Antibody substitutions against a helix-turn-helix transcriptional regulator

The target was a helix-turn-helix transcriptional regulator from an Acidobacteriota bacterium, possibly one domain of the full protein.

Target sequence, whose residues carry no prefix: MKHIQDYYAALLGEFEQVVLLSLLRLGNGTFGAAIRRDIQERIGRELPVSVVYVTLTRMEKKGFVKSYVGEPTKKRGGRRRRHYLIDTPGEHALGRSYRALRRMSEGLEDRLALL

Starting antibody Fv, with heavy (H:) and light (L:) chains each numbered sequentially: VH: EVKLHQSGAELVNPGASVKISCKAPGYNIAYGDMEWVKQRPGHGLEWIGEIDPEDGETNYNEKFKDKATFTADTSSNTAYMQLSSLTSDDSAVYYCAKQEINYWGQGTTVTVSS VL: DIELTQSPSSMYASLGERVTITCKASQDKKKVKNWFQQKPGKSPKTLIYHRQFLGDGVPSRFSGSGSGQDYSLIISSLEFEDMGIYYCLQDSDDLYTFGGGTKLELK

A model of the two together, with the target as the first chain:
Amino acid sequence: MKHIQDYYAALLGEFEQVVLLSLLRLGNGTFGAAIRRDIQERIGRELPVSVVYVTLTRMEKKGFVKSYVGEPTKKRGGRRRRHYLIDTPGEHALGRSYRALRRMSEGLEDRLALL
Amino acid sequence: EVKLHQSGAELVNPGASVKISCKAPGYNIAYGDMEWVKQRPGHGLEWIGEIDPEDGETNYNEKFKDKATFTADTSSNTAYMQLSSLTSDDSAVYYCAKQEINYWGQGTTVTVSS
Amino acid sequence: DIELTQSPSSMYASLGERVTITCKASQDKKKVKNWFQQKPGKSPKTLIYHRQFLGDGVPSRFSGSGSGQDYSLIISSLEFEDMGIYYCLQDSDDLYTFGGGTKLELK
């Protein structure tokens, strides 16, 4: 197994990190609309609905998240909602990405706060 | 991780009302339903009902429809359950829960004095 | 009817033993959704979420299985910290129903 491929295979894209952080905050069993609203509230800008769903779909394909379809409810006209949870590979990838950025930022905190 | 914090224990008189609060620091309660559960000693767990904090829509277990009233205040990020016309049968631990009863509050003990 | 039959109501088991706790849904097509563990004086802890997913921090010796009306919680090798009361949860017609509980004690 090649050394550099292991490093990059474990890292997340920037928005993938944001989505997984939101999933951790909201808890397993949350749904795409809740994730989108959480991100918008915290970042302070609007996101297209499709961006969150495309990212979740891609991460499920990579094994970082799992999803399931909830039971139909009368409130939603019998329509079902897709729920998401972070999987162990996603947790590990998020931890690696978070620690990498944190370590690269050491000693720069005051300067970064002024940008 | 969802963390739910409930109001403290209550000692109340028969016939009175009590209002239990449930907060979710660090996350917006409008995202999904809040569930409420009763546990009397020796009687296991009973689902009371749920509220969607976003629009205030409620769904009550028929057994509790005349006992419990749910509200939510998204500006304070708090859900509430009011129990009315209290009797000794209402003495129990009450829980809030989120994400289809995946995450639980710490519980609120209500004791109805004799 | 909204009935959920959990069995056994209590049991004794030895360390290292495989333990199975069963919930039978009513004859309607209702599904057991979650399994919980409760220690004395504590709130319930989710063991199995949505029939197959482990709750946060739950060890892999716990698993859920089942289909149709018959659902089981399995502890592959019992450990001392697994003593407590176990509950299943059924989701049916926008209502939730808990099983009656199973008290698991060390033999």
């Amino acid at each position: 197994m090649k050394h550099i491929q292991d490093y990059y295979a474990a890292l997340l894209g920037e928005f993938e990190q944001v989505v997984l952080l939101s999933l951790l905050r909201l808890g397993n069993g949350t749904f795409g609309a809740a994730i989108r609203r959480d991100i918008q509230e915290r970042i302070g800008r609007e996101l297209p609905v499709s961006v969150v769903y495309v990212t979740l779909t891609r991460m499920e394909k990579k094994g970082f998240v799992k999803s399931y379809v909830g039971e139909p409810t009368k409130k939603r006209g019998g329509r079902r909602r897709r729920h998401y949870l972070i999987d162990t590979p996603g947790e590990h990838a998020l931890g690696r990405s978070y620690r990498a950025l944190r370590r690269m930022s050491e000693g720069l905190e005051d300067r970064l706060a002024l940008l | 991780e969802v963390k739910l914090h409930q109001s403290g224990a209550e000692l109340v008189n028969p016939g009175a009302s009590v209002k239990i609060s449930c907060k979710a620091p660090g996350y917006n309660i409008a995202y999904g339903d809040m569930e409420w559960v009763k546990q009397r000693p020796g009687h296991g767990l009973e689902w009371i009902g749920e509220i969607d904090p976003e629009d205030g829509e409620t769904n009550y277990n028929e057994k509790f429809k005349d006992k419990a009233t749910f509200t939510a205040d998204t500006s304070s990020n708090t859900a509430y359950m009011q129990l009315s016309s209290l009797t000794s049968d209402d003495s129990a631990v009450y829980y809030c829960a989120k994400q289809e009863i995946n995450y639980w509050g710490q519980g609120t003990t209500v004791t109805v004095s004799s | 009817d909204i009935e959920l039959t959990q069995s056994p109501s209590s049991m004794y088991a030895s360390l290292g033993e495989r333990v199975t706790i069963t919930c039978k849904a009513s004859q309607d097509k209702k599904k057991v959704k979650n399994w919980f563990q409760q220690k004395p004086g504590k709130s319930p802890k989710t063991l199995i979420y949505h029939r197959q997913f482990l709750g946060d921090g739950v060890p892999s010796r716990f698993s859920g299985s089942g289909s149709g009306q018959d659902y089981s919680l399995i502890i592959s090798s019992l450990e001392f910290e697994d003593m407590g009361i176990y509950y299943c949860l059924q989701d049916s017609d926008d209502l939730y129903t808990f099983g009656g509980g199973t008290k698991l004690e060390l033999k």

All structures and changes in binding described here were computed, and none was measured.

Round 1. The first substitution was H:Y31S, in CDR-H1. The tyrosine lay against L26, A34, R37 and D38, with hydrogen bonds to E41 and to the backbone of R37 and D38. The variant came out ahead in the prediction and became the best design so far. Serine only grazed L26, T30, F31 and A34, but its neighbors found new partners: the H:A30 backbone bonded to R37, and H:D33 formed a salt bridge with R76. Some contacts went, including the bridge from H:D52 to K75. Perhaps the bulky ring, for all its interactions, had kept the loop from settling against the target.

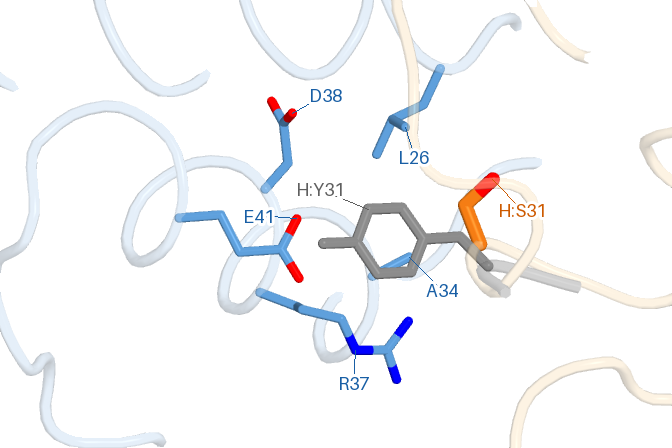
H:Y31S near target L26, A34, R37, D38 and E41, with the old side chain in gray, the new one in orange and target residues in blue. The close-ups each come from a single predicted structure, whose polar contacts are dashed; only those that persist from model to model count as bonds in the text.

Round 2. Next came H:N102A, in CDR-H3, where the asparagine made a hydrogen bond to the backbone of N28 in a target loop. Predicted affinity fell, and the asparagine stayed. Alanine made no lasting contact with the target, and farther off, the salt bridges from H:D33 to R76 and from H:E50 to K75 disappeared. A methyl side chain cannot form a hydrogen bond, which probably accounted for part of the loss.

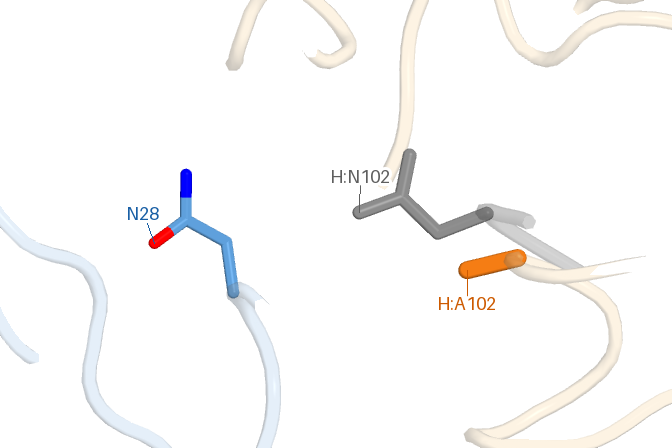
H:N102A beside target N28.

Round 3. L:F53H changed a CDR-L2 phenylalanine that rested on K66, Y68 and L85, all on the target's strands. This was predicted to destabilize the complex and was set aside. Histidine still met Y68 and L85, though no longer K66. Its ring is smaller and more polar than phenylalanine's, so it likely made a poorer cover for this largely hydrophobic patch.

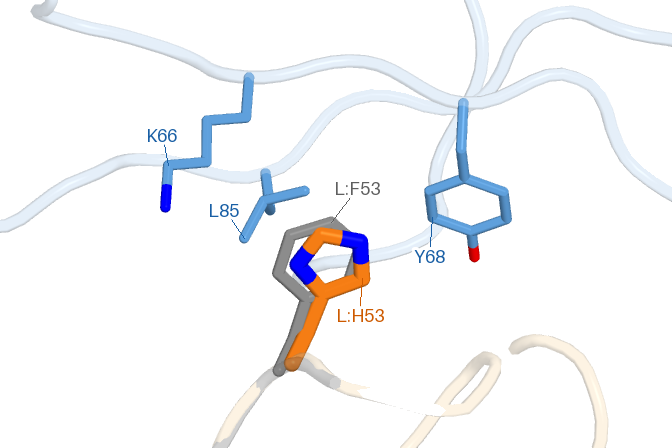
L:F53H with target K66, Y68 and L85.

Round 4. This round combined H:G26S + H:N102H + L:Y49G. The CDR-H1 glycine bonded to R42 through its backbone, and the asparagine bonded to the backbone of N28. The framework tyrosine hydrogen-bonded to N28 and leaned against both N28 and L85. The combination came out far behind in the prediction and was dropped. It could not be placed reliably on the target, so there were no new contacts to read. Removing the tyrosine ring might have left a gap, and replacing glycine might have strained its loop, but this round could not single out a cause.

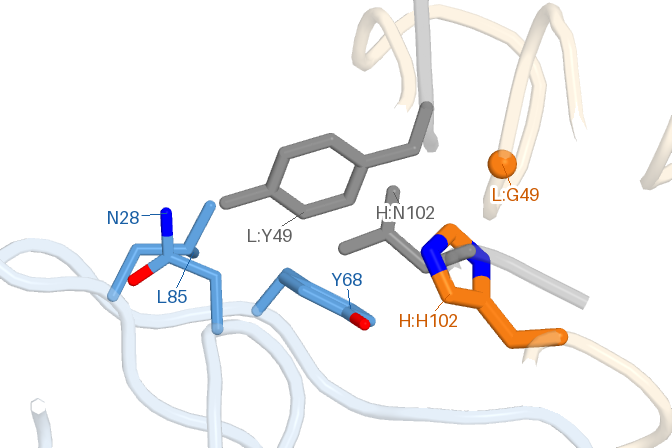
L:Y49G and H:N102H with target N28, Y68 and L85.

Round 5. In H:Q99V, the residue replaced was a CDR-H3 glutamine that hydrogen-bonded to the backbone of L26 and lay along G29 and T30. Predicted affinity decreased sharply, and glutamine was retained. The modelling gave no dependable binding arrangement for the variant. Exposed target backbone offers polar groups that an amide can satisfy, and valine, branched and nonpolar, presumably had nothing to offer them.

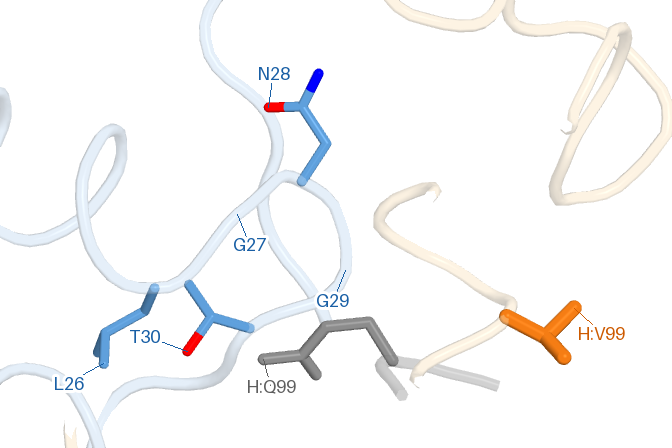
H:Q99V laid onto the earlier design's pose, with target L26, G27, N28, G29 and T30.

Round 6. H:E50Q removed the charge from a CDR-H2 glutamate that sat against K75 and formed a salt bridge with it. Predicted affinity was essentially unchanged, so the best design so far kept its glutamate. Glutamine remained against K75 and made a hydrogen bond in place of the bridge. A neutral polar partner seemed sufficient here, possibly because other acidic binder residues lay close to that lysine.

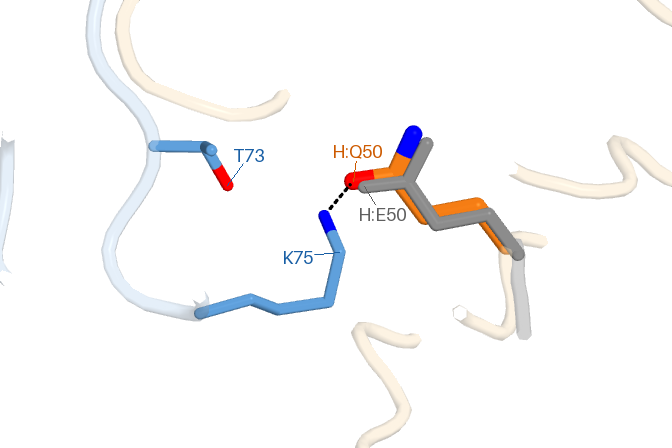
H:E50Q near target T73 and K75.

Round 7. H:N102H was then tried alone, again replacing the asparagine that bonded to the N28 backbone. It came out behind in the prediction and was not adopted. Histidine preserved the hydrogen bond and added close contact with N28, while H:D33 lost R76 and H:E50 lost K75. The bond alone was evidently not enough, and the ring may have fitted less well than the compact amide. The setback was smaller than in round 4, suggesting that at least one of the other substitutions had contributed there.

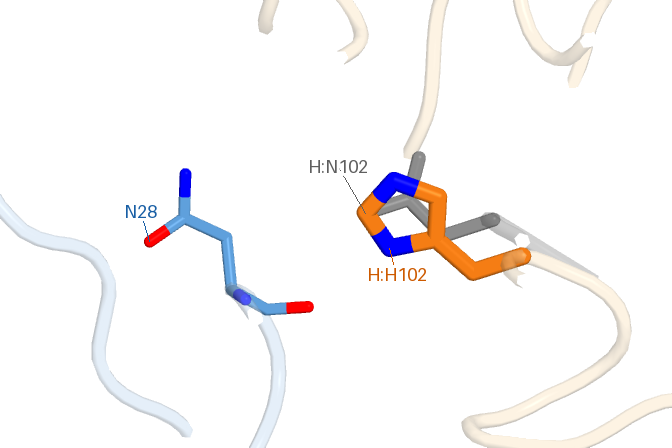
H:N102H beside target N28.

Round 8. L:Y49R exchanged the framework tyrosine that bonded to N28 and nestled against N28 and L85. The substitution was predicted to destabilize the complex severely, and it was discarded. No trustworthy placement on the target emerged. Arginine is large and can donate hydrogen bonds, but a flexible, charged chain was probably a poor substitute for an aromatic ring next to a leucine.

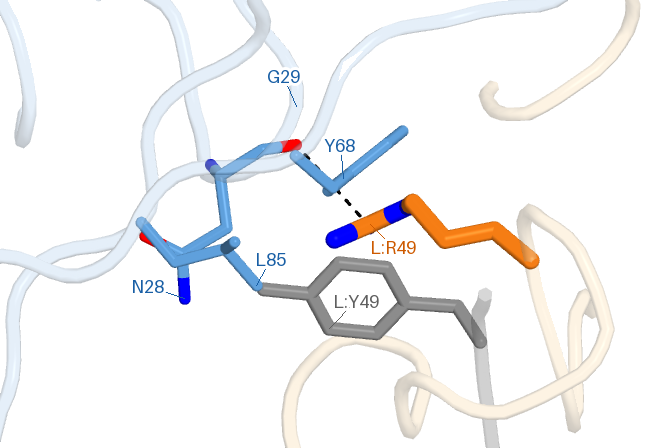
L:Y49R with target N28, G29, Y68 and L85.

Round 9. The substitution L:H50W enlarged a CDR-L2 histidine that lay against Y68. Predicted affinity decreased, leaving histidine in place. Tryptophan spread across Y68, G70 and E71, but the heavy chain's contacts shifted too: H:D33 lost its bridges to K75 and R76, while H:W47 and H:E50 met K74. The larger ring may have gained local contact at the expense of the fit along the target's basic loop.

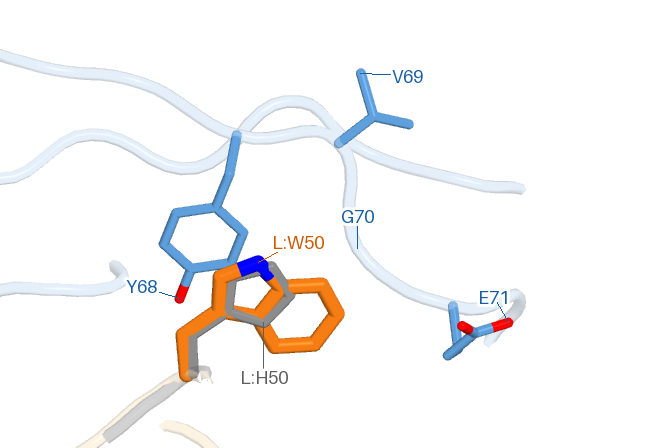
L:H50W with target Y68, V69, G70 and E71.

Round 10. H:D33E lengthened a CDR-H1 aspartate that formed salt bridges with K75 and R76. Here predicted affinity rose, and the variant became the best design so far. Glutamate paired with R81 instead. H:D52 traded its bridge to R76 for one to K75, and H:W47 and H:E50 came against K74. The acidic residues may have shared out the target's positive charges more favorably in this design, although the contacts gave no clear explanation for the gain.

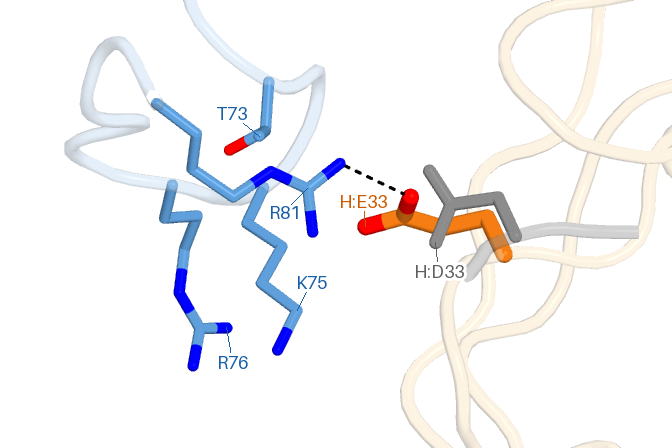
H:D33E among target T73, K75, R76 and R81.

Round 11. With L:F53T, attention returned to the phenylalanine, which now covered Y68 and L85. Predicted affinity fell steeply, and the threonine was not carried forward. How this variant would sit on the target was left unresolved. Histidine had retained a ring and cost less in round 3, so the two results together suggested that the patch needed a broad aromatic face.

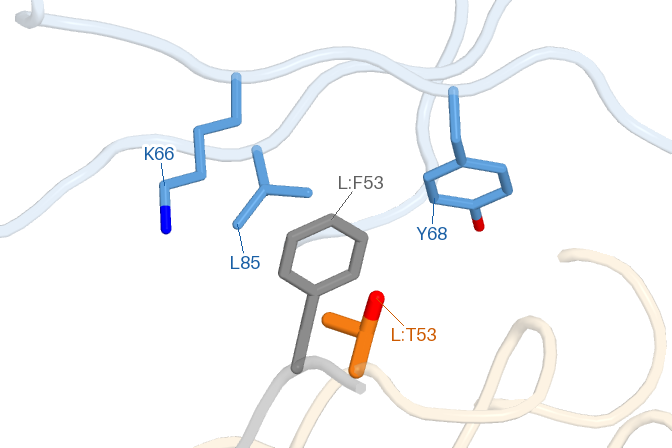
L:F53T with target K66, Y68 and L85.

Round 12. H:N102T put a small hydroxyl-bearing side chain in place of the asparagine bonded to the N28 backbone. The variant came out behind in the prediction, so asparagine remained. Threonine held no consistent contact with the target, and L:Y49 lost touch with L85. With alanine and histidine also disfavored, the position appeared to need both the reach and the compact shape of asparagine's amide.

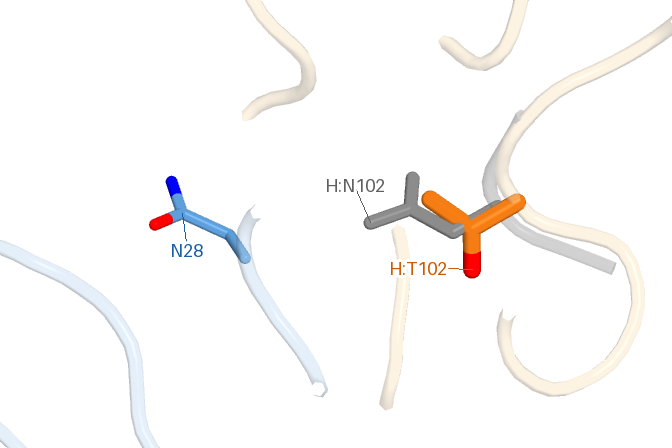
H:N102T beside target N28.

Round 13. One residue along in CDR-H3, H:Y103L replaced a tyrosine that lay over G27 and hydrogen-bonded to the backbone of N28. A large decrease in predicted affinity followed, and the tyrosine was kept. The variant had no convincing modelled position on the target. Glycine leaves the backbone open to a flat ring, and leucine probably could supply neither that flat surface nor a replacement for the hydrogen bond.

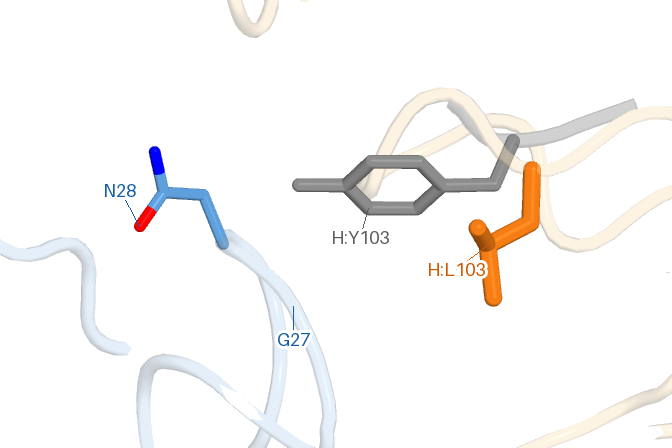
H:Y103L laid onto the earlier design's pose, with target G27 and N28.

Round 14. H:A30S + H:Q99N + L:D91Y were introduced together. The CDR-H1 alanine only brushed R37, and the glutamine bonded to the L26 backbone and touched T30. The CDR-L3 aspartate bridged to K74 but also lay against E71, a like charge. The set was predicted to stabilize the complex and became the best design so far. H:S30 bonded to R37 through its own backbone. H:N99 lay against G29 and bonded to the backbone of L26, G27 and N28. L:Y91 stayed against E71, giving up the K74 bridge, while L:D94 engaged K74 and H:E33 added a bridge to R76. A better-placed amide and relief of charge repulsion were both plausible reasons, but no substitution was tested alone, so none could take the credit.

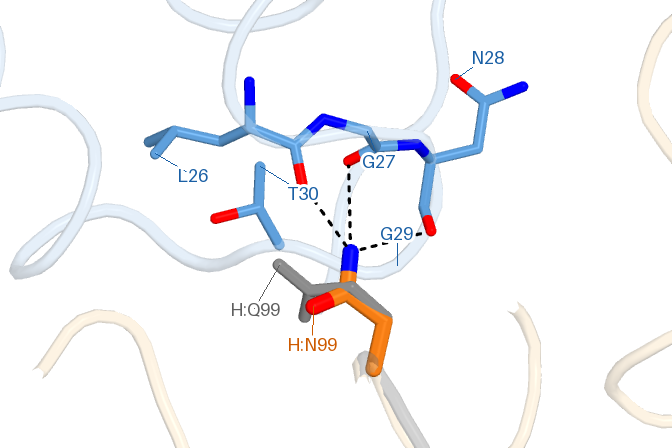
H:Q99N with target L26, G27, N28, G29 and T30.

Round 15. L:F53Y added a hydroxyl to the ring resting on Y68 and L85. Predicted affinity held about level, and the design kept phenylalanine. Tyrosine covered the same residues and also reached K66. This fitted the inference that the six-membered aromatic ring did the work, with the hydroxyl tolerated but of no evident benefit.

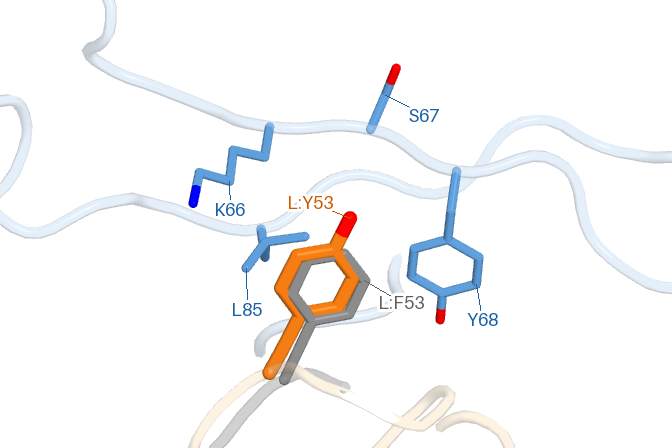
L:F53Y with target K66, S67, Y68 and L85.

Round 16. H:E33D restored aspartate where glutamate now bridged to R76 and R81. The variant came out roughly even in the prediction, and glutamate stayed. Aspartate paired with K75, R76 and R81, while H:D52 and H:D55 lost their bridges to K75. The charge pairs seemed to have been redistributed without net gain. Glutamate's advantage in round 10 therefore appeared to depend on the surrounding design, rather than on length alone.

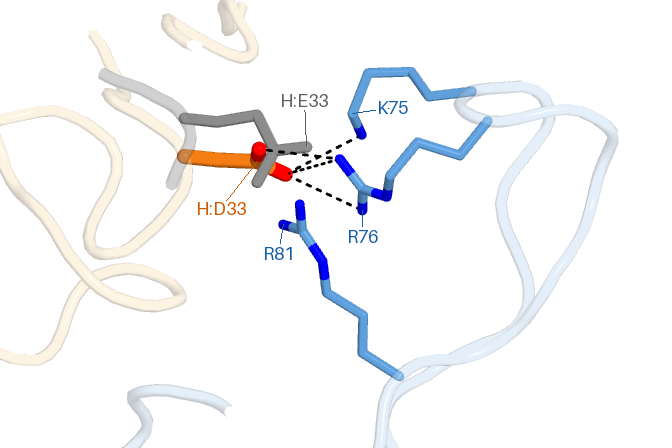
H:E33D among target K75, R76 and R81.

The best design overall came from round 14 and carried H:A30S + H:Y31S + H:D33E + H:Q99N + L:D91Y. Its predicted affinity was far above that of the starting antibody, and its interface was modelled with confidence.

Final sequence: VH: EVKLHQSGAELVNPGASVKISCKAPGYNISSGEMEWVKQRPGHGLEWIGEIDPEDGETNYNEKFKDKATFTADTSSNTAYMQLSSLTSDDSAVYYCAKNEINYWGQGTTVTVSS VL: DIELTQSPSSMYASLGERVTITCKASQDKKKVKNWFQQKPGKSPKTLIYHRQFLGDGVPSRFSGSGSGQDYSLIISSLEFEDMGIYYCLQYSDDLYTFGGGTKLELK

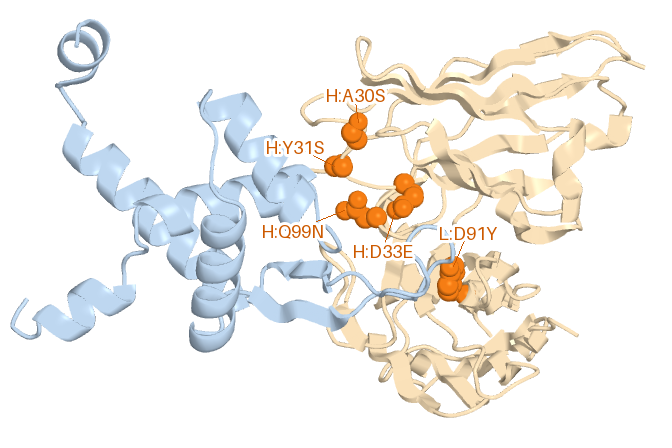
The whole final complex, with the target in pale blue, the binder in pale orange and the side chains that differ from the start as orange spheres.

For this target, the predictions favored precise polar contact with the backbone from L26 to G29: an amide at H:99, asparagine at H:102 and tyrosine at H:103. On the neighboring strands around Y68 and L85, they favored aromatic cover, with tyrosine at L:49, phenylalanine or tyrosine at L:53, and histidine over tryptophan at L:50. Beside the target's helical surface, small serine was preferred to tyrosine at H:31.

The basic loop bearing K75, R76 and R81 was more accommodating in the predictions. Either acid served at H:33 in the final setting, and H:50 had tolerated a neutral amide. H:D52 and H:D55 also paired with K75, H:E54 with R37 and L:R51 with E71, though these positions were never varied. A neutral ring at L:91, next to E71, was supported only as part of a combination. What the predictions most strongly disfavored was giving up the aromatic rings at L:49, L:53 or H:103, or putting nonpolar valine at H:99, where the target's backbone offered hydrogen bonds.